Side-chain edits in a minibinder against a bacterial flavodoxin-like protein

The site posed a mixed chemical problem. A binder had to cover aromatic and aliphatic side chains, satisfy polar groups along glycine-rich loops, and accommodate several positive charges. The target was a bacterial flavodoxin-like domain-containing protein, and the binder had 89 residues. All structures and binding outcomes here were computational predictions, not assay results.

Target sequence: MDRKTFMISLCSAMALGCLRAQSAPSAPAKKALIVYFSWSGNTRGIAKKIKSITGADIAELELEKPYSRNYNTCLDEALSDQKKRARPKLKNSFENLGDYGSILLGYPNWWASIPMPIATFLESYDFKGKAIIPFCSHGGGRLGQSVSAIAKLCPGSPIKTPLSVHYSGGRSLAKDLDEWLTKNGLK

Starting binder: RRRRRRMRRRMRRLRRLLRRLRRHAGDDDDDDRRRRRLRDDDDDGDFDQEETIDEISDLFQQLRGFPDNRDEIRRFRSQFLSLTFTRYS

Co-folded model of the target and the binder:
């Protein structure tokens, strides 16, 4: 009883301390960060275009063990990772996510959801109170259930209007990005 | 003979599942063509995307090497992969 009562009080104090962490809601708008995973470069191209429009900081997720460069091998590896709920290790370390109020999160549609490197990133840090703004490249599967997957991994993060981009987005990409970024308050 | 009946059942199941997967891909961009063309009256409610992908994958394995439908199976596999794992990643 005494240790359980102490643990409950300590958890409440720790929760209060977390709420007092210096992320006051009335502070000036924080910066946006573009974080993306790309296998063949298509998602990377879209992410770079977003950076050129917004000036946001940008980072590519890099795996300690990359997926195969062979398409058929890569798709099998990705499916195996998804079925196992694998969390492939990243080389990246993000030490100052507190500087960012919005994460522009980019990925290809892999097996109708997010690639598992994105899941590793979302589980590795606390995104509570940060807006997550998805952009997803695809060959016809659109967003699949990727936004639902992000929401499950980021409770307490607002998930803003996502964008699906068919392949590289074609000649309308700049216009589509401009409209999407304006809708999400990033322009 | 029994083998051919099993094959036909599997092909019908594969077509149904691919229609379901395509239907549920599609509300996030204004893809009016797909919605207008692919209204499917065989809706069951809850759609489990991971289970559907698993079942489609199993069906492709079960259909390997059946020569009468090889071209159709190849076309369905291409449709499946464009929906789920594009080379342009």
């Amino acid at each position: 009883m005494d240790r359980k009562t102490f643990m409950i009080s300590l958890c409440s104090a720790m929760a209060l301390g977390c709420l007092r962490a210096q992320s006051a809601p009335s502070a000036p708008a924080k910066k946006a960060l573009i974080v993306y995973f790309s296998w063949s470069g298509n998602t990377r191209g879209i992410a770079k275009k977003i950076k050129s429009i917004t000036g946001a900081d940008i980072a590519e997720l890099e795996l300690e063990k990359p997926y195969s460069r062979n398409y058929n091998t890569c798709l099998d590896e990705a499916l195996s990772d998804q079925k196992k709920r694998a969390r492939p290790k990243l080389k990246n370390s993000f030490e100052n996510l507190g500087d960012y109020g919005s994460i522009l999160l980019g990925y290809p549609n892999w097996w109708a959801s997010i690639p598992m490197p994105i899941a590793t990133f979302l589980e590795s840090y606390d995104f509570k109170g940060k807006a997550i703004i998805p952009f997803c490249s695809h060959g016809g599967g659109r967003l699949g259930q990727s936004v639902s997957a992000i929401a499950k991994l980021c409770p307490g993060s607002p998930i803003k209007t996502p964008l699906s981009v068919h392949y590289s987005g074609g000649r309308s990409l700049a216009k589509d990005l401009d409209e999407w970024l304006t809708k999400n308050g990033l322009k | 003979r029994r083998r051919r009946r099993r094959m036909r059942r599997r092909m019908r199941r594969l077509r149904r599942l691919l229609r379901r997967l395509r239907r549920h891909a599609g509300d996030d961009d204004d893809d009016d063509r797909r919605r207008r063309r692919l209204r499917d009256d065989d809706d069951d409610g809850d759609f489990d995307q991971e289970e559907t992908i698993d079942e489609i994958s199993d069906l492709f394995q079960q259909l390997r090497g059946f020569p009468d439908n090889r071209d159709e199976i190849r076309r369905f596999r291409s449709q499946f992969l464009s929906l789920t794992f594009t080379r342009y990643s």

Each mutant was made from the running best, initially the starting binder, and compared with it. Edits always refer to binder positions.

(1) With G45P/T86E, binding was predicted to be comparable. In the binder's C-terminal loop, T86 had rested against target H138 and G139. The longer E86 hydrogen-bonded to target S40, N42 and S137, polar partners suited to a carboxylate, and paired backbones with target N109. Backbone hydrogen bonds from binder F85 and R87 were lost, perhaps offsetting this. Loop position 45 stayed off the interface. Neither edit was kept.

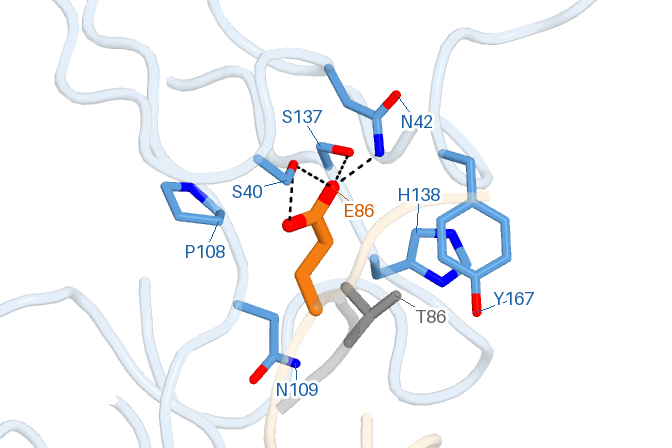
T86E near target S40, N42 and S137, with the old side chain gray, the new one orange and target residues blue. Each close-up shows one of several predicted models, with close polar atoms joined by dashes; the text counts only contacts that most of the models share.

(2) For D54W/T86E/R87G, predicted affinity showed a large improvement over the running best. In helix 3, W54 traded a salt bridge with target K83 for packing against target L79 and K83 and a hydrogen bond to target Q82. E86 again bonded to target S40 and N42, while G87 gave up the arginine's contacts with target S40 and Y71. Since T86E had brought no gain in mutant 1, the tryptophan's broad surface, the glycine's flexibility or the combination probably mattered. This became the running best.

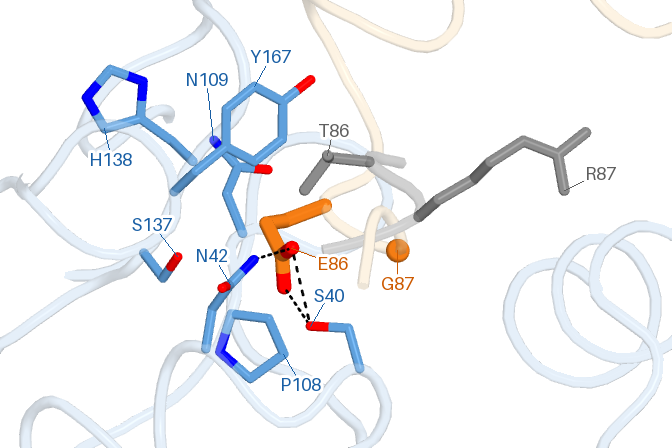
T86E and R87G near target S40, N42, N109 and S137.

(3) With L81F/S82F/E86D/Y88R present, the binder's hold was expected to loosen greatly. The shorter D86 bonded to target S137 but no longer to S40 or N42, suggesting that glutamate's reach mattered. In helix 4, F81 lost the leucine's contact with target Y71, and F82 shifted its backbone bond from target G140 to G141. R88 lost a backbone bond to target N42. No single cause was isolated, and the mutant was dropped.

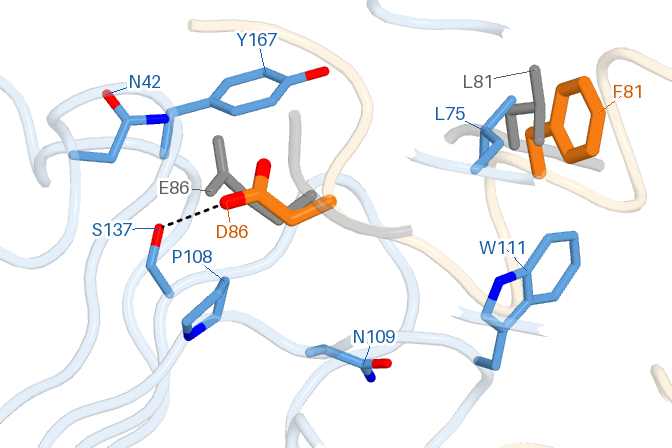
E86D and L81F with target N42, L75, W111 and S137.

(4) For R77I/Y88F, the computed binding outlook was strongly negative. R77 in helix 4 had hydrogen-bonded to target N72, which isoleucine's hydrocarbon side chain could not do. F88 kept the backbone bond to target N42 and added packing against target Y71. Loss of the arginine's bond was thus the more visible explanation, although removal of the tyrosine hydroxyl could have contributed. Both edits were discarded.

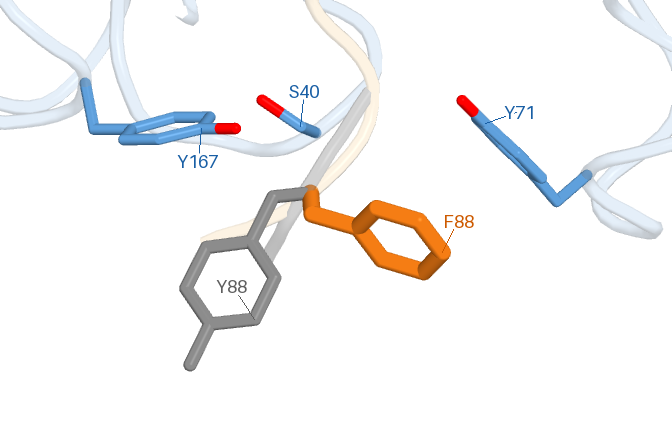
Y88F beside target S40, Y71 and Y167.

(5) With A25F/S82Q, binding was predicted to be better. A25 in helix 1 had made no lasting contact, whereas F25 lay against target A112, G141 and G144. Small residues leave backbone exposed, plausibly offering the ring a flat surface. Binder Q82 kept the serine's backbone bond to target G140. Elsewhere, binder D28 engaged target V147, and binder D58 formed a salt bridge with target K83. Both edits were carried forward.

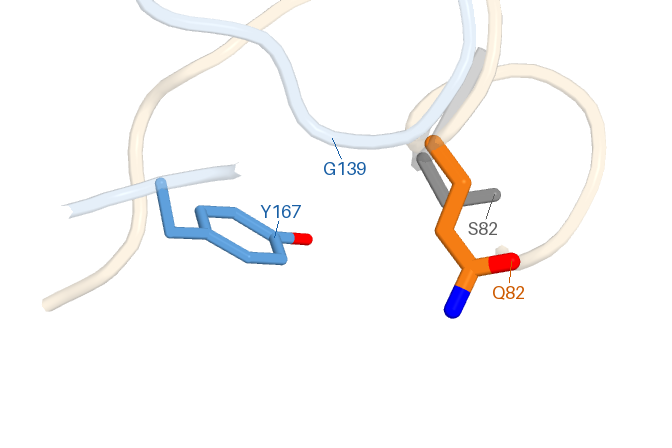
S82Q near target G139 and Y167.

(6) For D29E/D58T/L81Y/F85L, predicted affinity declined steeply. No reliable bound arrangement emerged, so only the old contacts could be read. Binder L81 and F85 had covered target Y71, L75 and W111, and a larger, more polar residue at 81 with a smaller one at 85 may have spoiled that fit. Binder D29 had touched target L143, and D58 had paired with target K83. The mutant was rejected.

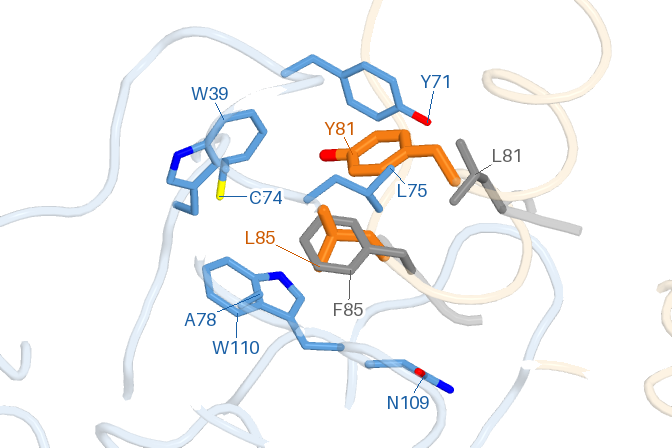
F85L and L81Y with target Y71, L75, A78 and W110.

(7) With D27N/Q49P/I53V/D68E present, the hold was expected to tighten. Loop residue N27 gave up a salt bridge with target R142, while the backbones of binder F25 and G26 gained hydrogen bonds to that arginine. In helix 3, P49 still touched target Q145 but lost its hydrogen bond, and V53 stayed against target W111. Position 68 remained off the interface. The edited residues' own contacts did not explain the gain, though the loop may have settled more favorably. This became the running best.

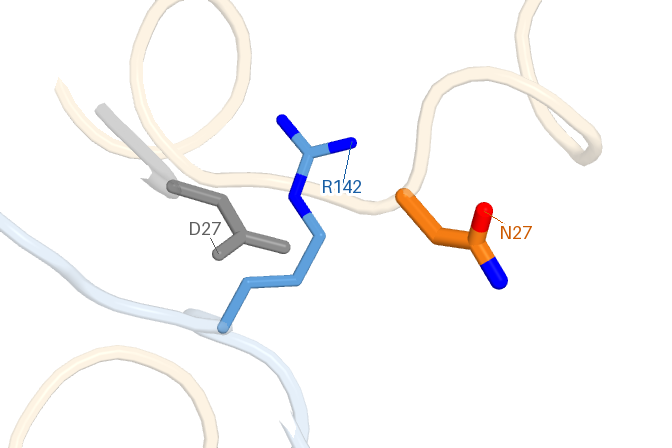
D27N beside target R142, with the old binder laid onto the new pose.

(8) For P49D/E50K/L83K, the modelled outlook was strongly negative. E50K broke a salt bridge and put a positive charge where target R85 had found a negative partner, a likely penalty. D49 gained a hydrogen bond to target Q145. Binder K83 paired backbones with target G141, but backbone bonds from binder G26 and Q82 disappeared. None of the edits was kept.

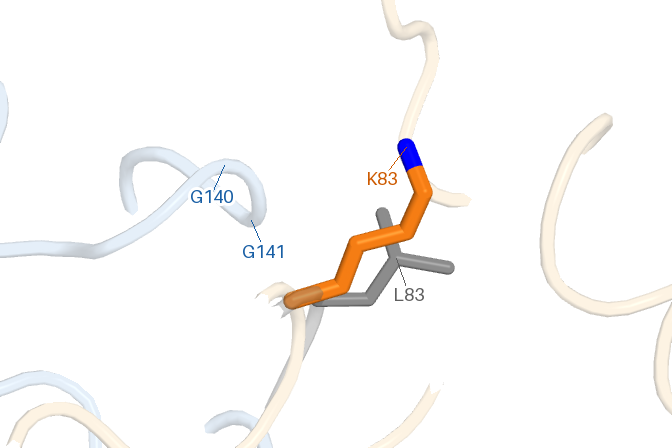
L83K against target G140 and G141.

(9) With W54T/S57I, binding was predicted to be poorer. T54 lost the tryptophan's contacts with target Q82 and K83. Nearby in helix 3, I57 reached target L79 and W111, which serine had not covered, but binder V53 and D58 lost their contacts. The added hydrophobic packing apparently failed to replace the large ring, and the mutant was set aside.

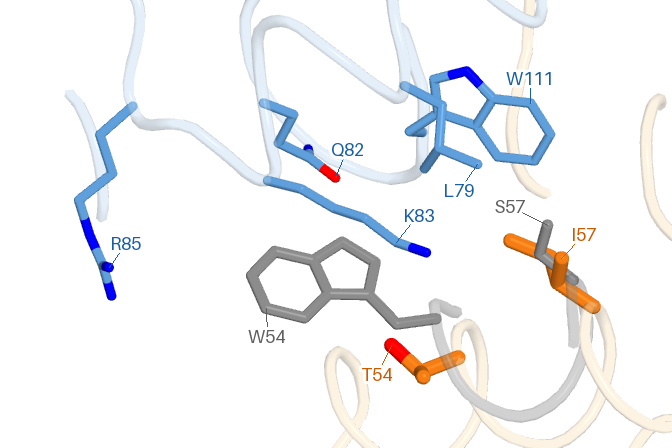
W54T and S57I with target L79, Q82, K83 and W111.

(10) For T84K/G87W/S89W, predicted affinity fell far below the running best. No dependable complex was obtained. T84, at the end of helix 4, had lain against target W111 and A112 and bonded to their backbones, while G87 and S89 had only grazed the target. Larger side chains may have crowded this stretch on both sides of binder E86. The edits were dropped.

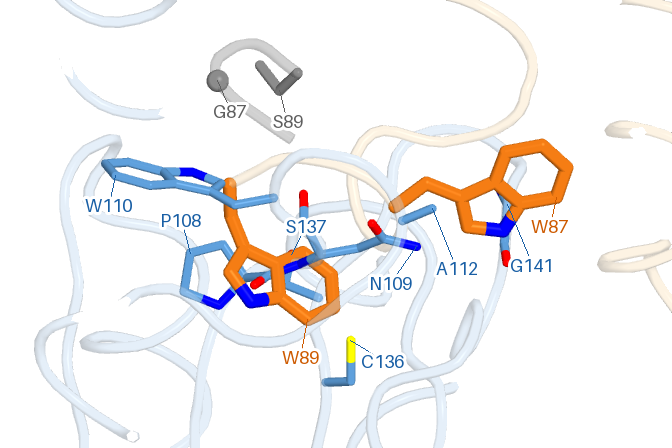
S89W and G87W near target P108, W110 and S137, with the mutant laid onto the earlier design's pose.

(11) With F25H/N27W/F80M/Y88W present, the hold was expected to loosen sharply. The smaller, more polar H25 lost the phenylalanine's packing and its backbone bond to target R142, and W27 scarcely reached that arginine. M80 and W88 retained contact with target W111 and Y71, respectively. The clearest damage was therefore around position 25, though that edit was not tested alone. The running best stood.

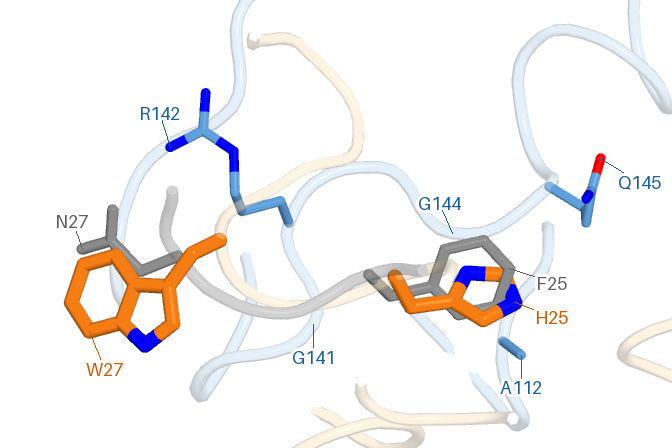
F25H and N27W near target A112, G141, R142 and G144.

(12) For E50V/F85L/G87A/Y88F, the computed outlook was strongly negative. V50 touched target Q82 but could not form the salt bridge with target R85. L85 kept target L75, W110 and W111 but lost Y71 and A78, consistent with a side chain too small for the patch. A87 and F88 made only marginal contact, and binder R77 lost its bond to target N72. The mutant was discarded.

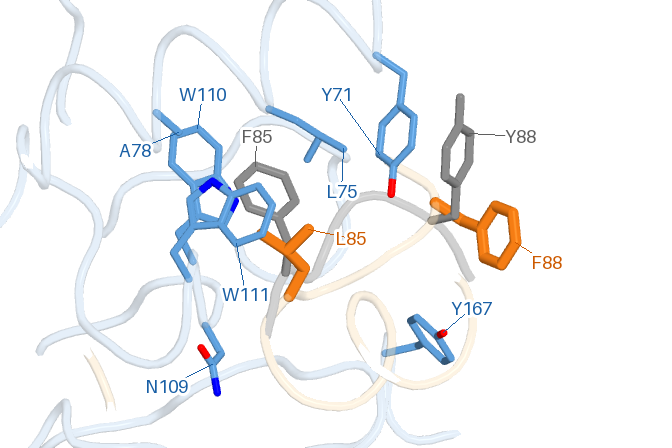
F85L and Y88F with target Y71, L75, A78 and W111.

(13) With R77L/Q82N, binding was predicted to be much poorer. As in mutant 4, a hydrophobic residue at 77 forfeited the hydrogen bond to target N72, strengthening the inference that this bond mattered. N82 added a backbone bond to target G141, but binder F25 and G26 lost theirs to target R142, so either edit could have contributed. Neither was retained.

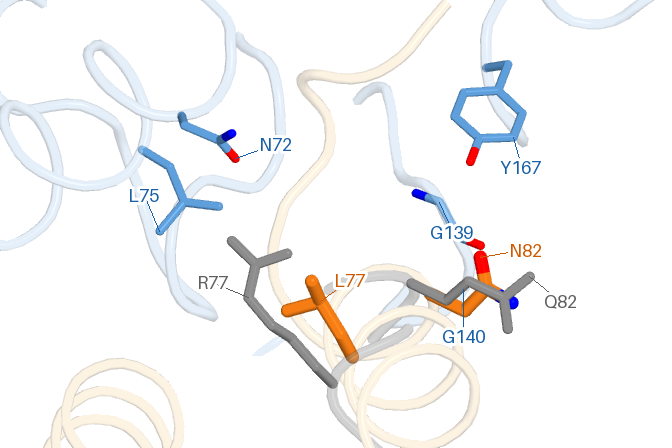
Q82N and R77L with target N72, G139 and G140.

(14) For D28S/D58T, predicted affinity did not depart from the running best. Loop residue D28 had only brushed target R142, and S28 made no lasting contact. T58 lost the salt bridge with target K83 at no evident cost, suggesting that this pairing was dispensable and that D58T alone had not caused the decline in mutant 6. The running best was unchanged.

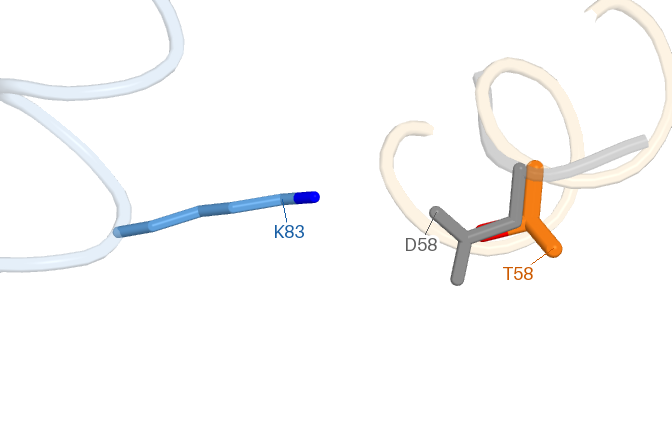
D58T beside target K83.

(15) With F25Y/S57D/F80H/T84E present, the hold was expected to loosen greatly. The complex could not be modelled reliably. Binder F25 had covered target A112, G141 and G144, F80 and T84 had flanked target W111, and S57 had lain near target L79. Every edit added polarity or charge beside largely nonpolar surface, where shedding water may have been costly. The mutant was rejected.

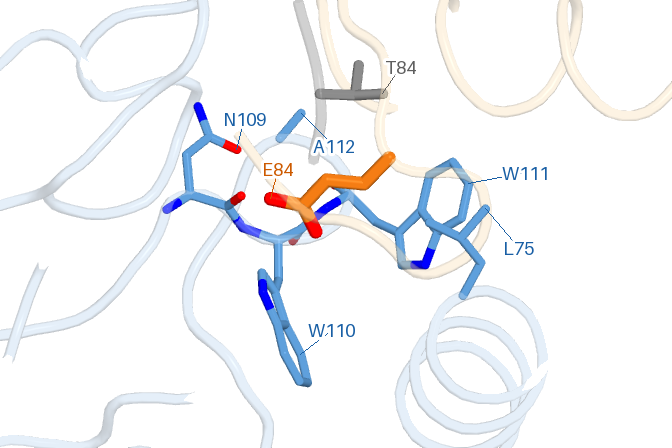
T84E near target W110, W111 and A112, with the mutant laid onto the earlier design's pose.

(16) For S57G/F80Y/L83F, the modelled outlook was strongly negative. Y80 still touched target W111, and F83 gained contact with target G140 and G141. However, binder L81 lost target Y71, and binder F25 lost its bond to target R142. G57 made no contact and may have destabilized helix 3. The contacts only partly explained so large a decline, and the edits were dropped.

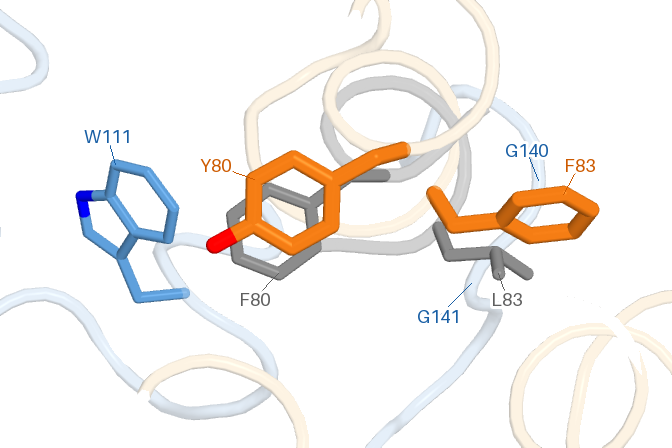
L83F and F80Y with target W111, G140 and G141.

The best design overall was mutant 7, which also carried the edits of mutants 2 and 5. It was predicted to bind far better than the starting binder, with a confidently modelled interface.

Final binder: RRRRRRMRRRMRRLRRLLRRLRRHFGNDDDDDRRRRRLRDDDDDGDFDPEETVWEISDLFQQLRGFPENRDEIRRFRSQFLQLTFEGYS

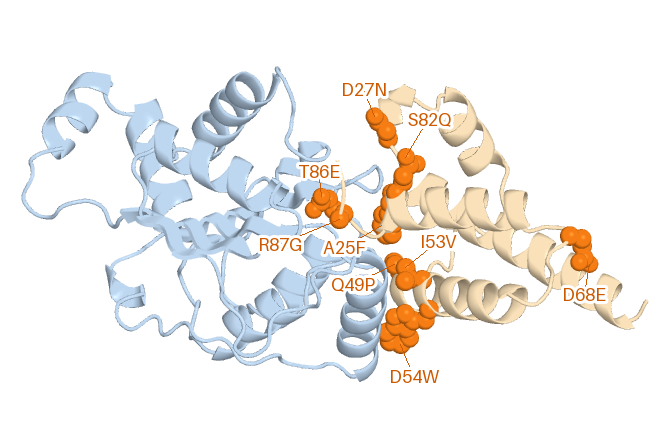
The whole final complex, with the target pale blue, the binder pale orange and side chains differing from the start as orange spheres.

Although edits were always tested in groups, the predictions favored a consistent chemistry. Binder F80, L81, F85 and V53 formed a hydrophobic cover over the patch around target Y71, L75 and W111, with compact T84 pairing backbones alongside. Large rings were favored at binder 25, against target A112, G141 and G144, and at 54, against target Q82 and K83. The favored polar residues were glutamate at 86, reaching target S40 and N42 with glycine next to it at 87, an acid at 50 facing target R85, and arginine at 77 for target N72. The salt bridge from binder 58 appeared optional. The predictions disfavored mutants that shrank F25, W54, F85 or E86, removed the charge at 50 or 77, added polarity beside target W111, or put bulk at 83, 84, 87 or 89, even when they gained new contacts.